Student: The target is an mRNA interferase from Fusobacterium: MVERGDIIIINFDPIKRHEQVGKRPVLVISNEKFYKIFKLAVILPITNNTKDFPFHVLLDNRTNIKGAILCEYLKTVDLEERKYNKVEELPEDLLEEVLEKVSLIFQ

The starting design is an 83-residue minibinder: MIRFRSRKHFLEFHLNLAAEYLRARGERAGLTDEDLERLLRPEDLSDEELEAIYRKMPRPHREFFEGAIEGFGRAIRAARRRS

In silico complex, binder last:
Amino acid sequence: MVERGDIIIINFDPIKRHEQVGKRPVLVISNEKFYKIFKLAVILPITNNTKDFPFHVLLDNRTNIKGAILCEYLKTVDLEERKYNKVEELPEDLLEEVLEKVSLIFQ
Amino acid sequence: MIRFRSRKHFLEFHLNLAAEYLRARGERAGLTDEDLERLLRPEDLSDEELEAIYRKMPRPHREFFEGAIEGFGRAIRAARRRS
């Protein structure tokens, strides 16, 4: 089970696909209650392409995963249909920044 | 009421959530298999394609997934309430 703040490596495409699928790091931002109700997790992708964009949060030396969290690209994933591994937890101050930016998408 | 600031971001999130939910349950909610597959990567669809797919979904389904988004948004704001 995943929790808000977990950085996981996940294969975005369902296993039934035969094309090559790269595993990607993502940040979990949905809570446990959402997961129990829908059996889905809401995640944000992490990319090595660190553009200077106001909805991105840069990772620092406290994490093994490097790059930027893309707070505008909310996605939902069915973790029961995909292989994933928890890597680490996002530092609390960065998570607060992520949640602040995500909250700006909602009015 | 929680609302997205961008219609494109709303459609992307709404339809991706719906596709993941429906696929897991073997349901279609008026969408084709191709629609559901494309919605696994909603960023690859144009605004017009997203809108067309959204209109194919019956209103009760659209409202159900909007409710899920509202619940998610409330949880995000609650996490920020004391910061």

How does it sit?

Tutor: Mainly on helices 1 and 4. The binder's F13 and F72 meet a hydrophobic patch around target V42, L74 and F106, while its Y21 and F64 rest against target F38. Its N-terminal loop forms a backbone hydrogen bond with target I105. All structures and binding effects here are computed, not measured.

Student: Is binding diminished by the binder swaps E20T/R41N/A75G?

Tutor: No, predicted binding is enhanced, making this the running best. T20 trades a salt bridge with target R82 for a hydrogen bond to target T76. N41 gains hydrogen bonds to target K75 and H18, while position 75 stays marginal. The new bonds may help, but no swap is isolated.

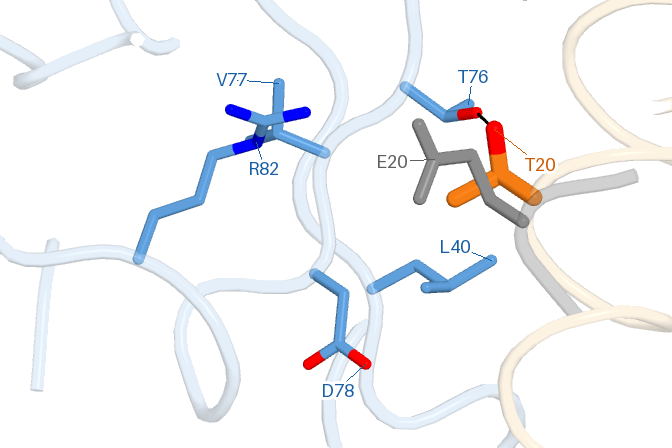
E20T by target L40, T76, V77 and R82, with the old side chain gray, the new orange and target residues blue. Each close-up shows one of several predicted models, with close polar atoms joined by dashes; some don't hold up in repeat predictions, and the text doesn't count them.

Student: Any binding benefit from F4H/P42E/R82T?

Tutor: None; it's a predicted liability. H4 gives up phenylalanine's packing against target I105 and F106, and its loop loses two backbone hydrogen bonds to the target. That probably outweighs E42's new salt bridge with target K75. Position 82 makes no lasting contact either way.

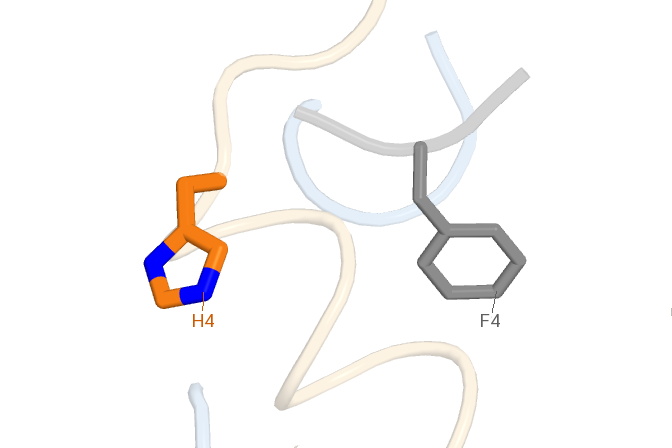
F4H, with the old binder laid onto the new pose.

Student: Does E43Q/R80N make the binder bind better?

Tutor: No, predicted binding stays about the same, so neither swap is kept. Q43 loses a salt bridge with target K75. On helix 4, N80 retains a hydrogen bond to target S103 and adds one to target L99's backbone, but leaves target E100.

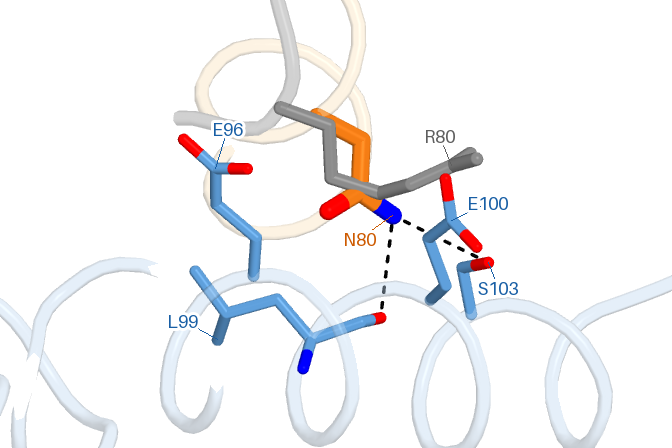
R80N beside target L99, E100 and S103.

Student: Is H9L/G75E an improvement over the running best?

Tutor: Yes, a predicted improvement, and both swaps carry forward. Where glycine has no side chain to offer, E75 reaches from helix 4 to form a salt bridge with target R4 and a hydrogen bond to target N31. L9 loosens contact with target E72, so E75 seems the likelier contributor.

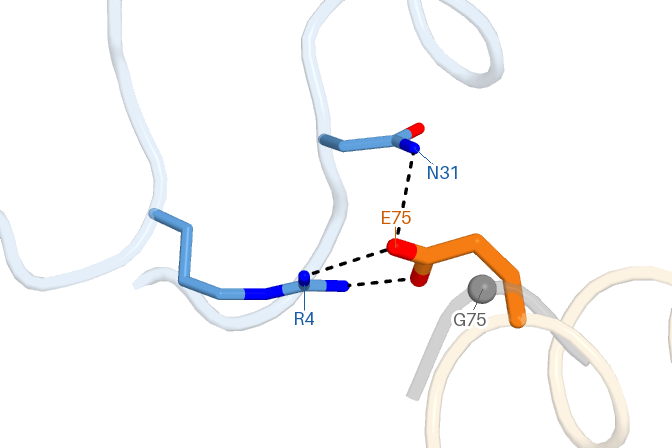
G75E beside target R4 and N31.

Student: Rank F13E/L17Y against the running best: which binds more strongly?

Tutor: The running best, by a large predicted margin. There, helix 1 sets F13 against target V42, L74 and F106, and L17 against target T76. The variant cannot be placed reliably. Burying a charge in that greasy patch is a plausible cause, though tyrosine's bulk could also matter.

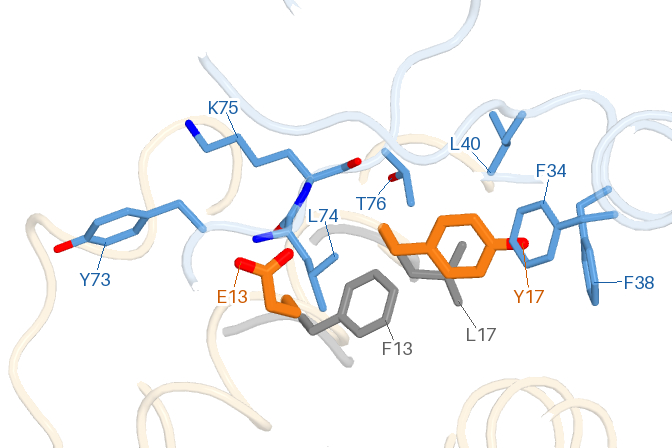
F13E/L17Y laid onto the earlier design's pose, near target F38, L74 and T76.

Student: Is binding diminished in the F13R/F72Y variant?

Tutor: Yes, greatly diminished in the prediction, which again finds no trustworthy placement. Both phenylalanines occupy the hydrophobic patch, where a charge or hydroxyl would presumably shed water without finding a polar partner.

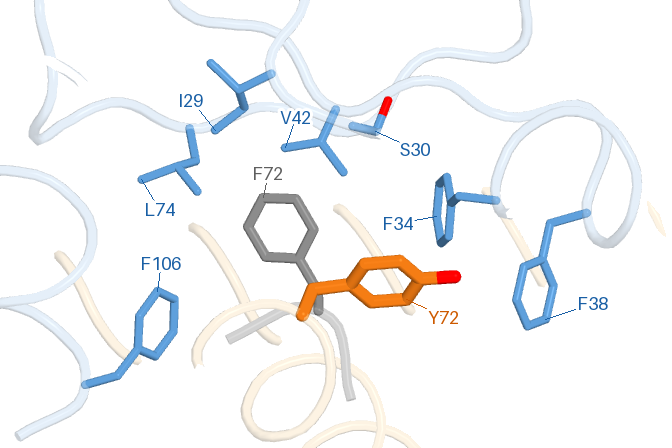
F72Y among target I29, F34, V42, L74 and F106.

Student: Any benefit from R3Q/L40H/F72K?

Tutor: None; it's a large predicted liability. K72 keeps only target F34 from phenylalanine's pocket and brings positive charge near target R4, probably the main cost. Q3 also loses a backbone hydrogen bond to target Q107, while H40 preserves the one to target K75.

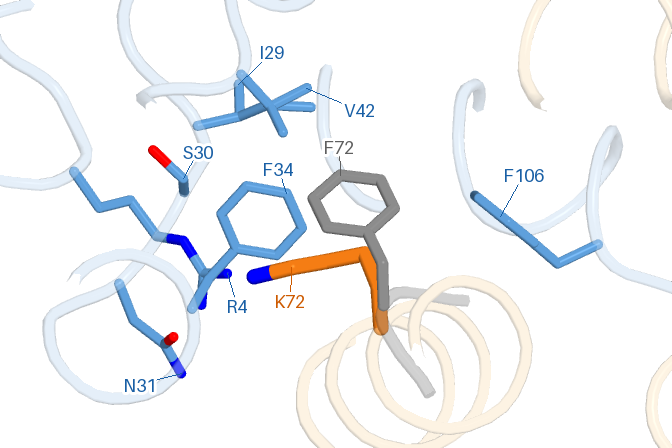
F72K near target R4, F34, V42 and F106.

Student: Does Y21H/F72L make it bind better?

Tutor: No, it is predicted to bind worse. L72 still meets target F34, V42 and F106, but no longer target I29, S30 or L74. H21 only grazes target F38 and L40, which tyrosine lies against. Both smaller side chains seem to underfill their sites.

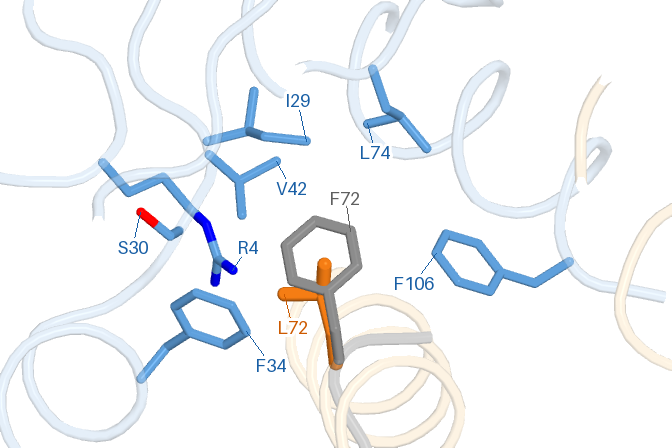
F72L among target I29, F34, V42, L74 and F106.

Student: Is R5G/E43Q an improvement over the running best?

Tutor: No, it's computed to be on par. G5 loses packing against target F55 and I105 but keeps the backbone hydrogen bond to the latter, suggesting that the backbone matters more here. Q43 again gives up the salt bridge with target K75.

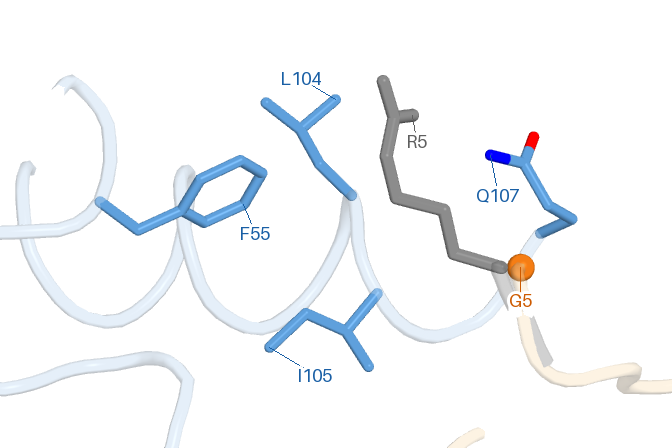
R5G beside target F55 and I105.

Student: Which binds more strongly, N16H/E75D/I76A or the running best?

Tutor: The running best is predicted to. H16 preserves the hydrogen bonds to target T76, but the shorter D75 loses the salt bridge with target R4, and A76 withdraws from target V102 and S103. Lost reach on helix 4 is a reasonable explanation.

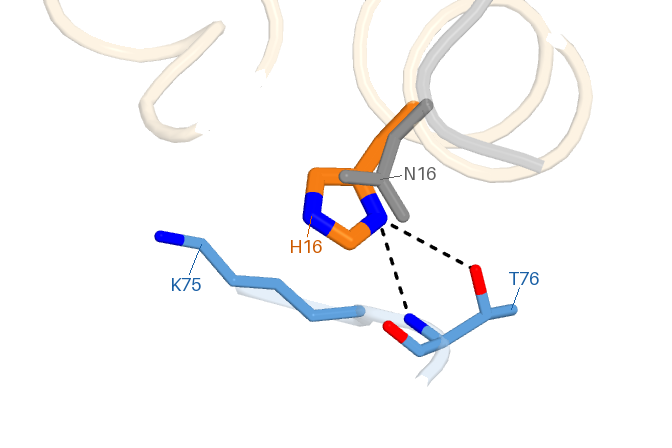
N16H beside target K75 and T76.

Student: Is binding diminished with L9I/S83R?

Tutor: No, predicted binding is about level, and the running best stays. Either isomer at position 9 merely brushes target E72 and I105, and the terminal R83 hardly reaches target E96.

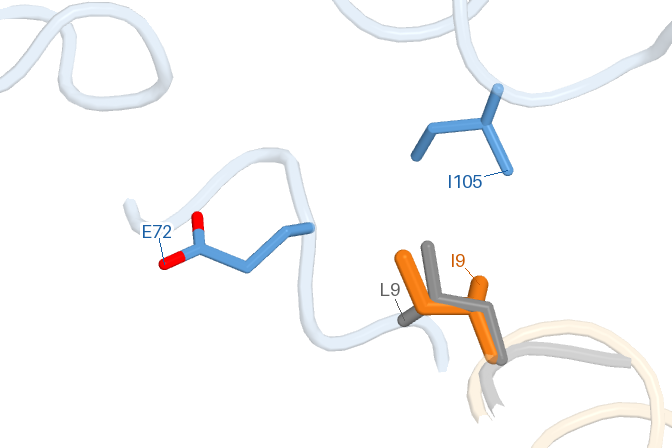
L9I near target E72 and I105.

Student: Any binding benefit from R77I/R80A?

Tutor: Yes, a predicted benefit, and this step becomes the running best. I77 replaces a hydrogen bond to target F106's backbone with packing against that residue. A80 still touches target L99 and E100 but loses the hydrogen bond to target S103. Compact nonpolar side chains may suit this partly hydrophobic target helix better than flexible arginines.

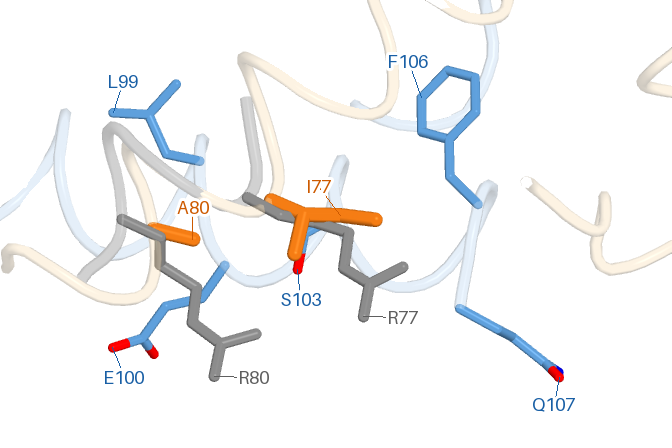
R77I/R80A along target L99, E100, S103 and F106.

Student: Does L40F/I76V/A80G make it bind better?

Tutor: No, modelled binding is worse. G80 loses alanine's packing against target L99 and E100, and glycine may also loosen the helix. V76 keeps its partners, while F40 shifts from target E19 to target I15, so the blame could be shared.

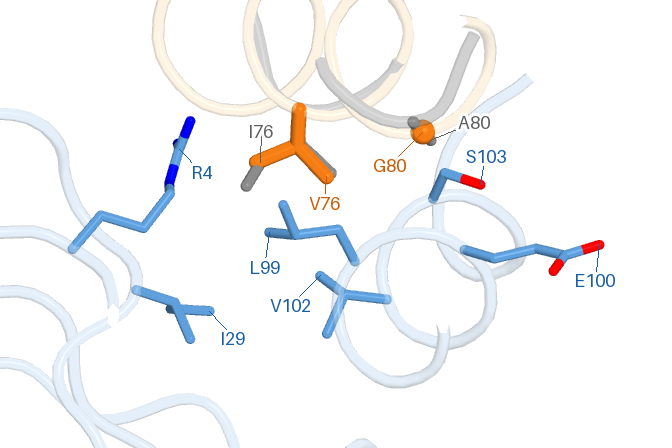
I76V/A80G near target L99, E100, V102 and S103.

Student: Is R25E/E37A/E43K an improvement?

Tutor: No, it's predicted to be on par and isn't kept. Binder positions 25 and 37 scarcely meet the target before or after. K43 exchanges the salt bridge with target K75 for contact with target Y73, further suggesting that the bridge is dispensable.

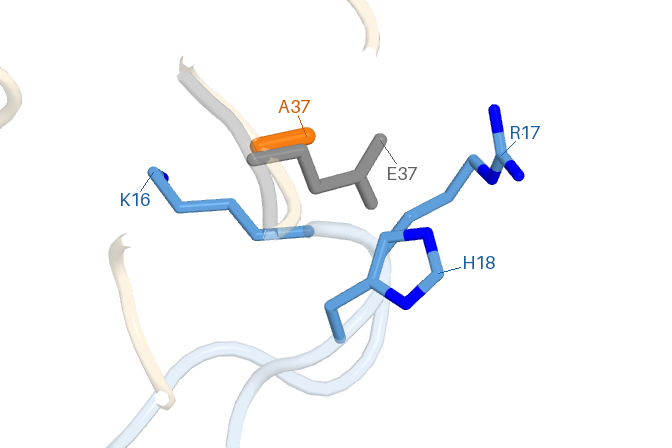
E37A near target K16, R17 and H18.

Student: How does F4L/F64Y rank against the running best?

Tutor: They look equivalent in the prediction, so the running best stands. L4 still nestles against target I105 and F106, and Y64 against target F38. Compared with histidine earlier, leucine suggests that position 4 needs hydrophobicity more than a ring.

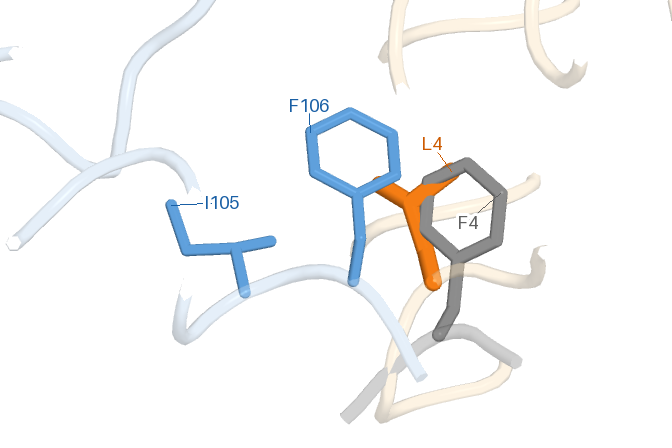
F4L beside target I105 and F106.

Student: Is binding diminished in the Y21N/F64W/I76T variant?

Tutor: Yes, predicted binding is diminished. N21 largely loses target F38 and L40, as histidine does. W64 keeps target F38, and T76 keeps target V102 and S103, though with a more polar side chain. Losing tyrosine's packing may be the main cost.

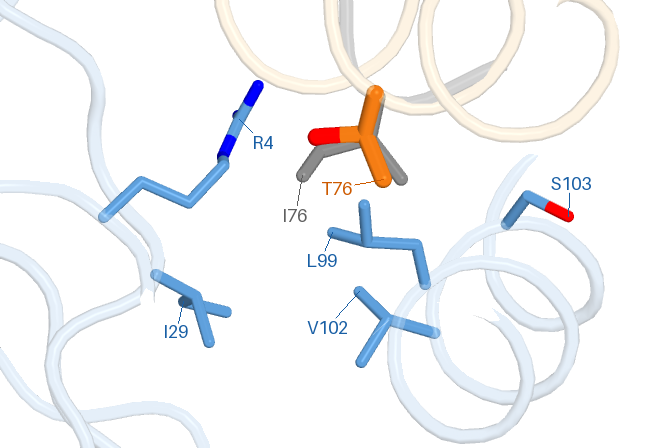
I76T near target L99, V102 and S103.

Student: Which design is best overall?

Tutor: The one carrying H9L/E20T/R41N/A75E/R77I/R80A, predicted to bind far better than the start: MIRFRSRKLFLEFHLNLAATYLRARGERAGLTDEDLERLLNPEDLSDEELEAIYRKMPRPHREFFEGAIEGFGREIIAAARRS

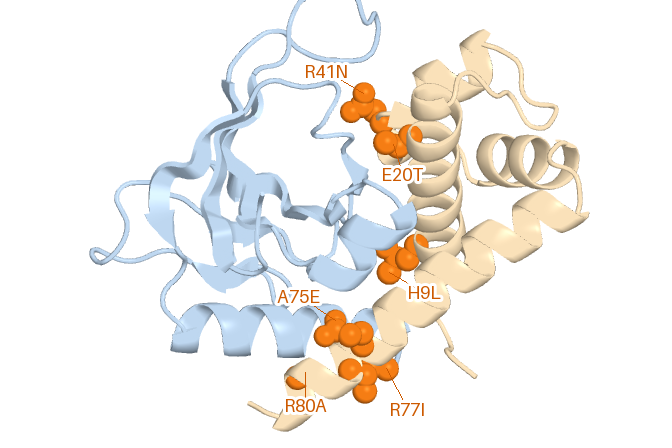
The final complex, with the target pale blue, the binder pale orange and side chains that differ from the start as orange spheres.

Student: What does this target want from a binder?

Tutor: The predictions favor phenylalanines at binder positions 13 and 72 in the hydrophobic patch, tyrosine at 21 against target F38 and L40, and a hydrophobic residue at 4, in a loop that bonds to the target's backbone. On helix 4, they favor glutamate at 75 reaching target R4, isoleucines at 76 and 77, and alanine at 80. The binder's T20 and N41 suit the target strand around K75 and T76.

They disfavor charged or polar groups in the central patch, smaller side chains at binder positions 21, 72 and 76, and glycine at 80. Because every step combines swaps, each single-position preference remains an inference.